Scientist: How can an antibody grip a surface where small nonpolar patches lie among many arginines and lysines, whose charges are costly to bury? That is the problem at this site on a YlxR family protein from Mycoplasmatota.

The target sequence is: MKIYKRRCIIAREQFPVNELIRFVMTQNKEIKIDFLNSKTRIHGRGAYVENKEDKIRQVLDKKLLNRAFKTNIDKAVYQQLSAEMELEWQKKKKENQI

The starting antibody Fv is: VH: QVQLVQSGAEVKKPGSSVKVSCKASGGSLDDYIISWVRQAPGQGLEYLGYIVPIVSYTRYNQKFKGRVTITADKSTSTAYMELSSLRSEDTAVYYCARGDFLLLFDDDSEYWGQGTMVTVSS VL: DVVMTQSPLSLPVTLGQPASISCRSSQSLLDDEGNTYLYWFQQRPGQSPRRLIYKVSNRDSGVPDRFSGSGSGTDFTLKISRVEAEDVGVYYCMQRLEFPYTFGQGTKLEIK

Here is the predicted structure of the unmutated complex.
């Protein structure tokens, strides 16, 4: 089984996709999170980040998706993305405690 | 027009450290990646490492593990490379180079400093 | 580390004639998205390196169209269609797929 690699937007290095998350800009200019751990793919232009809390917080706090997608992304969208990531991290912490 | 101006030549004794500066004009460091490359006399090019200043992310060639430190000062648009525990084989011209943060999207600009000769002699 | 091997290492050329420089990498420079991270640099005597070509075949701004790059996988070529006196210097290939990024040994181009 081949694990594909993608370049992280801040580390400028390739990582196996199971170590990354993907931010997606769809044709409708919506920004979604693809955790790359399901068979369902979100179609659109992707920006990949190491799946680490500190790296993801830097991307969202510094608005690096604006640069990665070459567009201005509304502050409310960043707030929603941050909330989705916090829920995912809380979910993972709960799973590890069992 | 972007220019990278490096600090002047240095003569150092073995065991000491050197810190080379690289001042960028024409923009914020937050938009760029800053690389450091060296060239021993009559030799080829060797990559030391880089910094992504907006997130203070650094990566160093393992060959220089523990001896290279790369930093940036956003207020002065200046990057620094410090090499410690100098040896005679560290004698080289040290270059900084600036690329676009979005290099993954086919940026067409890369600028190099003039180079800084560091001579390590006993 | 990815090893980059250039040939020839010394290339004397008559003015106005073509020149060709070969570069071979120890592994494919192709990523999973179809990008190939091979770069060419020129270093004129006494000067800093200058990038000529990015991602195999794309010329940097201000690079004359007599310079062209080609290749795929592990084998790459830089061509100069008509060598001019200002082309004297050392040419390096470089890979940026795997860290640490690495250069070839260089090819010294001279006018004979």

Colleague: Every structure and outcome here is computed, and none rests on a binding measurement. Numbering is sequential along each chain. Binder residues carry VH or VL; all others are the target's.

Scientist: What happens in the first step, with VL D31L and VL Y37D?

Colleague: VL D31 only grazes Q14, and VL Y37 rests against R7. Predicted affinity hardly moves, so the starting design stays. The new leucine meets Q14 and the aspartate pairs with R7, but losses elsewhere, including VL E33's salt bridge to R6, may offset that.

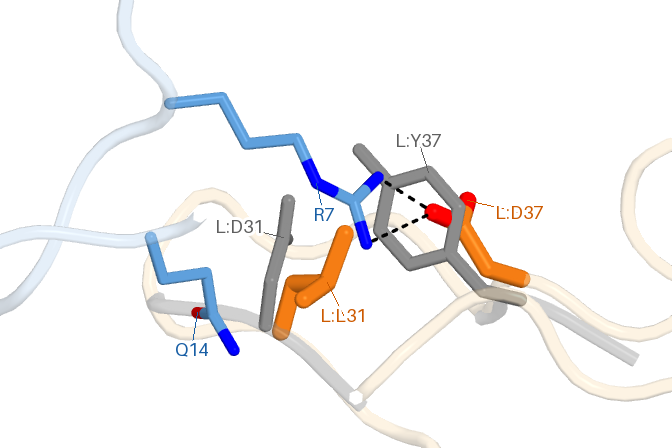
VL D31L and VL Y37D near R7 and Q14, with old side chains gray, new ones orange and target residues blue. The close-ups each come from a single predicted structure, whose polar contacts are dashed; the description keeps to bonds found in a majority of the models.

Scientist: What about VH Y57V with VH R59Y?

Colleague: VH Y57 touches A11 and K55, while VH R59 forms a salt bridge with E13. The pair is neutral in silico and is set aside. Valine scarcely reaches I10, but the new tyrosine covers A11 and E13, perhaps replacing the lost ring.

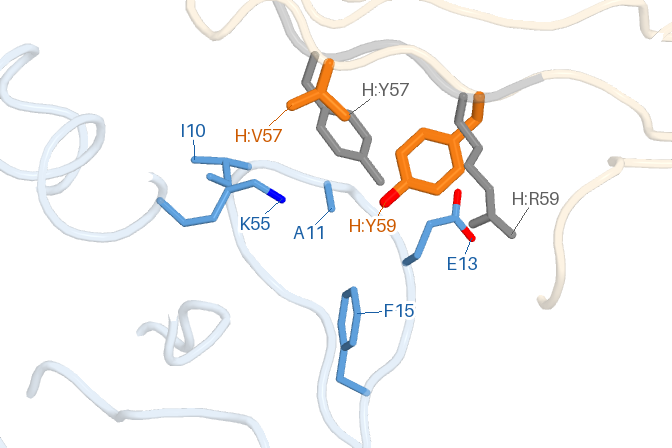
VH Y57V and VH R59Y near I10, A11, E13 and K55.

Scientist: And VH D31S with VL D32M?

Colleague: VH D31 pairs with R67. VL D32 pairs with K2, touches Y4 and hydrogen-bonds to the K5 backbone. This is a predicted loss. No reliable bound structure emerges, so blaming the removal of two acids from a basic site is only an inference.

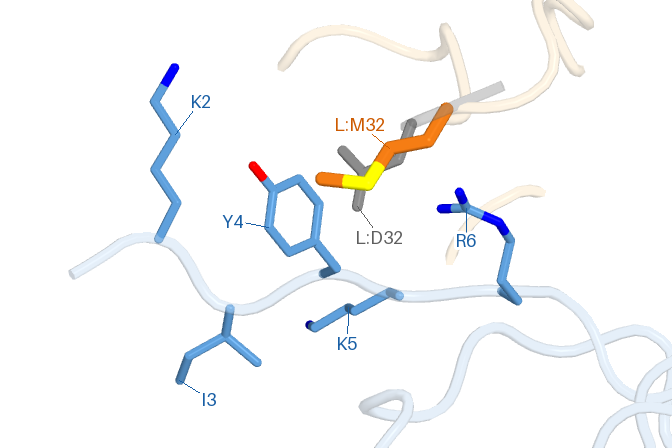
VL D32M near K2, Y4 and K5.

Scientist: How do VH Y57L and VH L102I fare?

Colleague: VH Y57 lies against A11 and K55, and VH L102 against R67. Predicted affinity decreases. Isoleucine reaches I9, R67 and A68, while the new leucine keeps only A11. Losing the ring with no replacement nearby may be the cost.

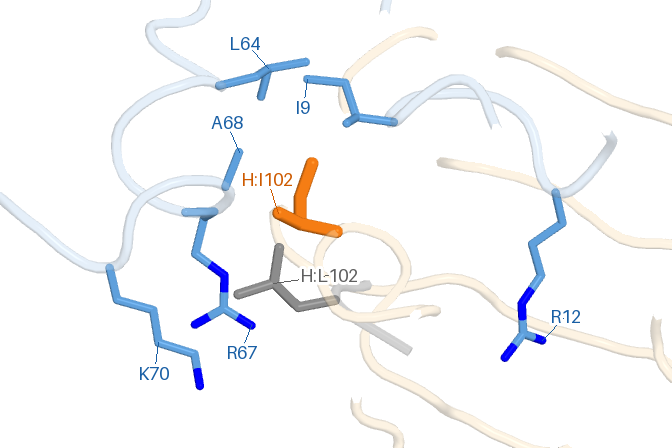
VH L102I near I9, R67 and A68.

Scientist: What follows from VH I54W and VH D100Q?

Colleague: VH I54 sits against K62 and L64, and VH D100 just brushes R12. The predicted loss is large, and the binder cannot be placed with confidence. Tryptophan may be too bulky, or the lost negative charge may matter.

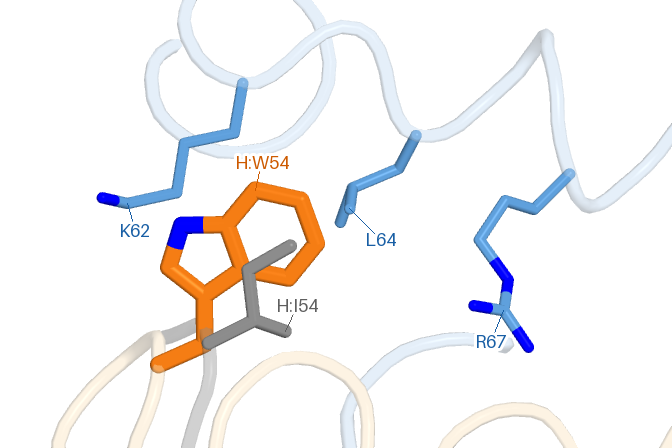
VH I54W near K62, L64 and R67.

Scientist: Suppose the step is VH Y50T with VH L102W?

Colleague: VH Y50 hydrogen-bonds to E13 and the A11 backbone; VH L102 touches R67. Predicted binding is about level, so neither is kept. Threonine makes no lasting contact, but tryptophan spreads over L64, R67 and A68, possibly compensating.

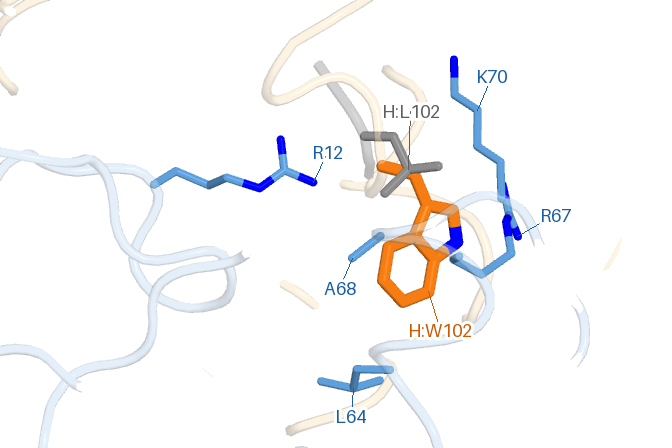
VH L102W near L64, R67 and A68.

Scientist: What do VH F101Y and VL Y37W do?

Colleague: VH F101 leans on L64 and R67, and VL Y37 on R7. The variant outperforms the start in silico and becomes the best design so far. VH Y101 retains those contacts, hydrogen-bonds to the I9 backbone, and engages R12 through packing and its own backbone. The tryptophan stays on R7. Added hydrogen bonds or a broader ring against arginine could each help.

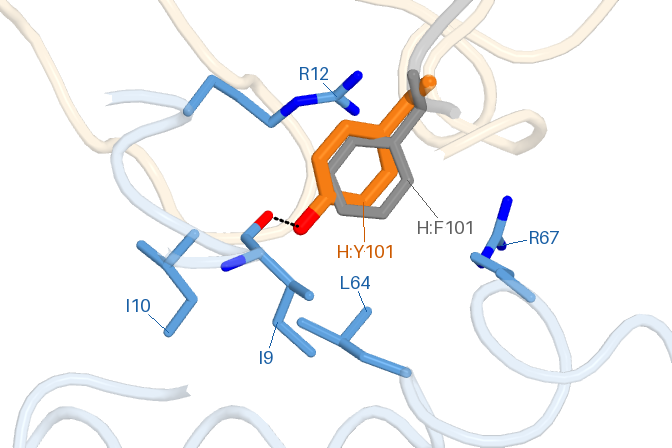
VH F101Y near I9, R12, L64 and R67.

Scientist: From there, what about VH Y101R alone?

Colleague: That replaces the tyrosine contacting I9, R12, L64 and R67, and the predicted effect is negative, so tyrosine stays. Arginine loses the ring's interactions and puts positive charge beside R67, which probably repels it.

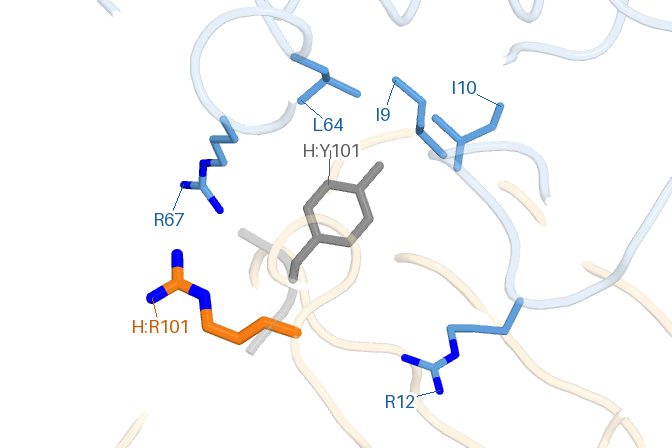
VH Y101R near I9, R12, L64 and R67.

Scientist: And VH G99R alone?

Colleague: The glycine has no stable contact with the target. Predicted affinity increases, and the mutation is carried forward. Arginine has no stable contact either, so direct interactions do not explain the gain. It may reshape CDR-H3: VH L103 now meets I9 and VH F105 meets K70. VL Y101 also gains a hydrogen bond to E13, although VH R59 loses its salt bridge there.

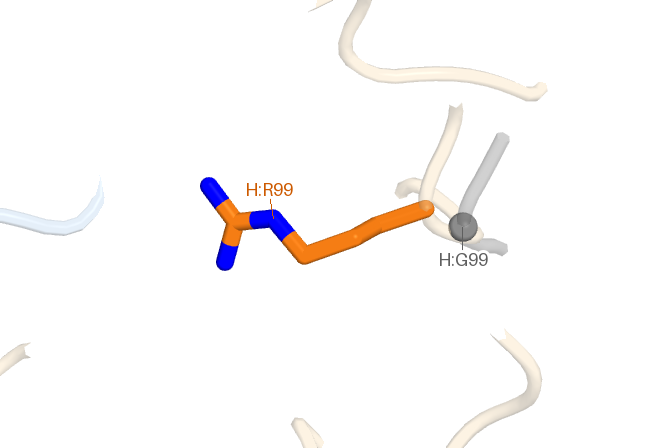
VH G99R, with no target residue close enough to draw.

Scientist: How does VH I33W with VL D32Q compare?

Colleague: VH I33 touches R12, and VL D32 engages K2, Y4 and K5. The pair underperforms the best design so far by a wide margin in silico. Tryptophan still meets R12, but VH Y101 and VH L102 lose contacts there, suggesting crowding. Glutamine touches Y4 and bonds to the I3 and K5 backbones, yet gives up the K2 salt bridge. Either mutation could be responsible.

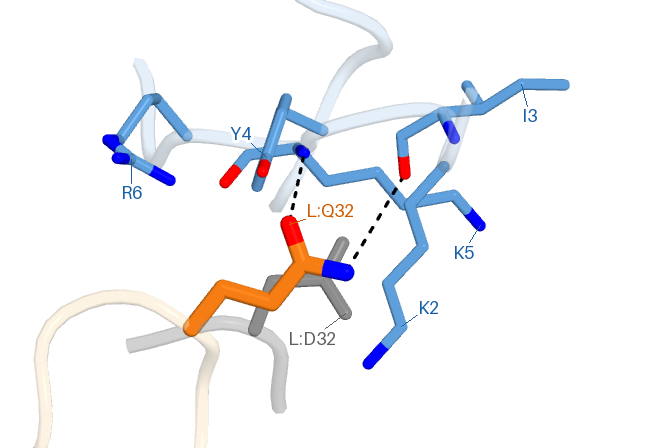
VL D32Q near K2, I3, Y4 and K5.

Scientist: What comes of VH D31E with VH F105D?

Colleague: VH D31 pairs with R67, while VH F105 rests on K70 and bonds through its backbone to R12. The result is a predicted gain, and both are kept. Glutamate preserves the R67 bridge, the new aspartate bridges R45 and K70, and VH L104 gains contact with I9. An acid plausibly suits those two basic neighbours better than a ring does.

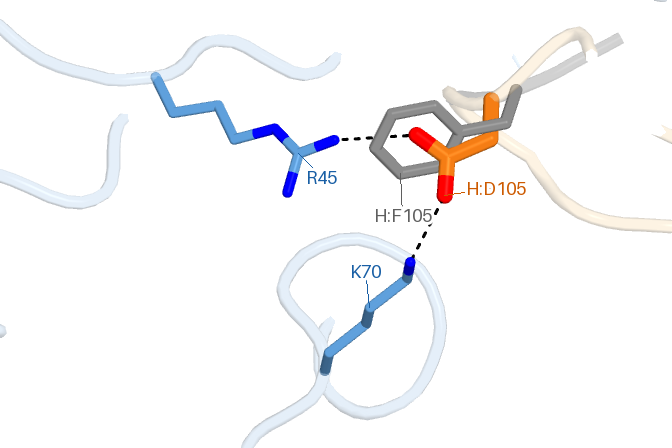
VH F105D near R45 and K70.

Scientist: And if VH V55I comes with VH D106S?

Colleague: VH V55 touches Q58 and hydrogen-bonds to it through its own backbone; VH D106 by now pairs with R12. The step is predicted to impair binding severely. Isoleucine contacts I10 and Q58 without that bond, and serine lets go of the target. VH R99 now lies near R12, so the aspartate may have been buffering two positive charges. The VH E31 bridge to R67 also disappears.

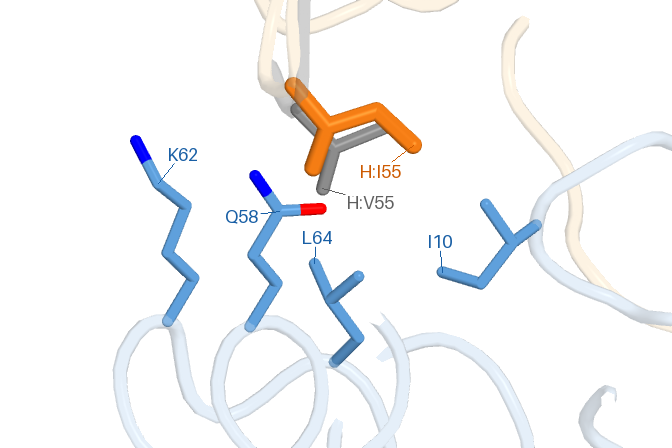
VH V55I near I10 and Q58.

Scientist: What does VH Y57W do by itself?

Colleague: The tyrosine now contacts I10, A11 and K55. Predicted affinity decreases. Tryptophan adds V59 and a hydrogen bond to Q58 but leaves A11, while VH Y50 and VH Y101 lose their bonds to the target's backbone. The larger ring may shift its neighbours.

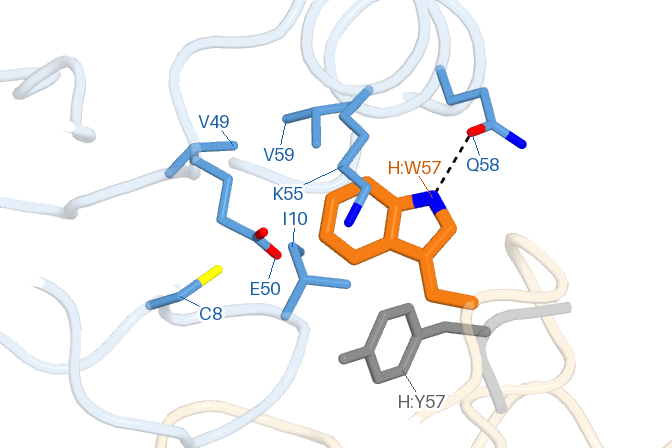
VH Y57W near I10, K55, Q58 and V59.

Scientist: What about VH D105F with VL Y101N?

Colleague: VH D105 bridges R45 and K70, and VL Y101 touches and hydrogen-bonds to E13. The predicted effect is negative. Phenylalanine lies against both basic residues without balancing their charge, asparagine makes no lasting contact, and VH D106 loses its R12 bridge. Lost polar pairing is the likely cause, though the two mutations cannot be separated.

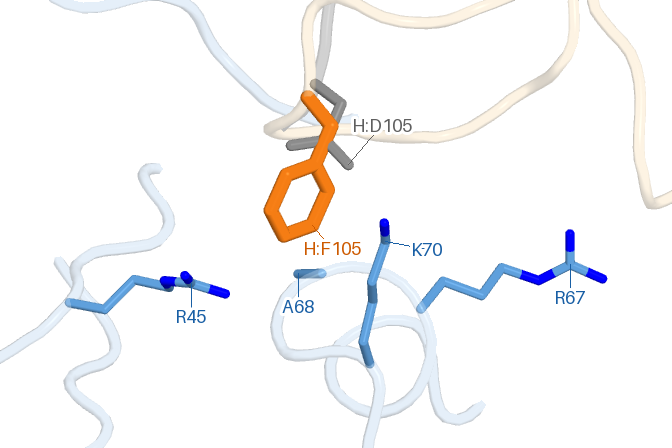
VH D105F near R45 and K70.

Scientist: And VH E31D with VH Y101F?

Colleague: VH E31 pairs with R67. VH Y101 contacts I9 and R12, bonds to the I9 backbone, and uses its own backbone to bond to R67. Predicted affinity is essentially unchanged, so the best design so far stands. Both R67 interactions survive, and phenylalanine settles against I10. Neither the longer acid nor the hydroxyl seems essential here.

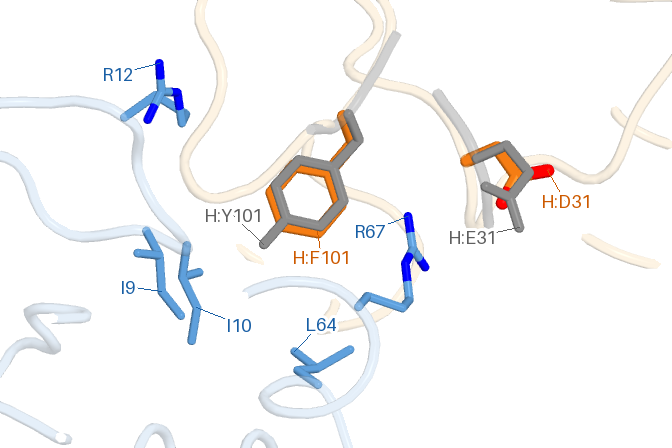
VH E31D and VH Y101F near I9, I10, R12 and R67.

Scientist: Which design is best overall?

Colleague: The one carrying VH D31E, VH G99R, VH F101Y, VH F105D and VL Y37W. It far outperforms the start in silico, and its interface is modelled with confidence.

Its sequence is: VH: QVQLVQSGAEVKKPGSSVKVSCKASGGSLDEYIISWVRQAPGQGLEYLGYIVPIVSYTRYNQKFKGRVTITADKSTSTAYMELSSLRSEDTAVYYCARRDYLLLDDDDSEYWGQGTMVTVSS VL: DVVMTQSPLSLPVTLGQPASISCRSSQSLLDDEGNTWLYWFQQRPGQSPRRLIYKVSNRDSGVPDRFSGSGSGTDFTLKISRVEAEDVGVYYCMQRLEFPYTFGQGTKLEIK

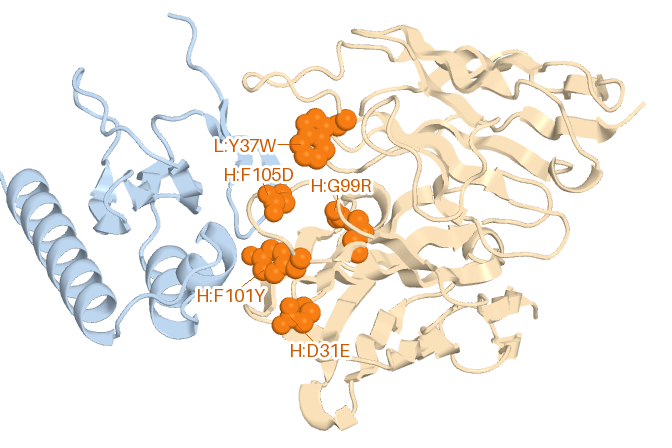
The final complex, with the target pale blue, the binder pale orange and side chains that differ from the start as orange spheres.

Scientist: So what does this target want from a binder?

Colleague: The predictions favor nonpolar packing bordered by acids. In CDR-H3, an aromatic ring at VH 101 and leucines at VH 103 and 104 cover I9, L64, A68 and F69. Acids at VH 31, 105 and 106 meet R67, the R45 and K70 pair, and R12, respectively. Arginine at VH 99 appears to help indirectly.

Around that core, VH Y50, VH R59 and VL Y101 offer polar partners to E13, tyrosine suits VH 57, and a ring at VL 37 lies on R7. Aspartate looks worth keeping at VL 32, though it is never changed alone.

The predictions disfavor positive charge at VH 101, tryptophan at VH 57 and, less certainly because those mutations come in pairs, tryptophan at VH 33 or 54 and the removal of acids that form salt bridges.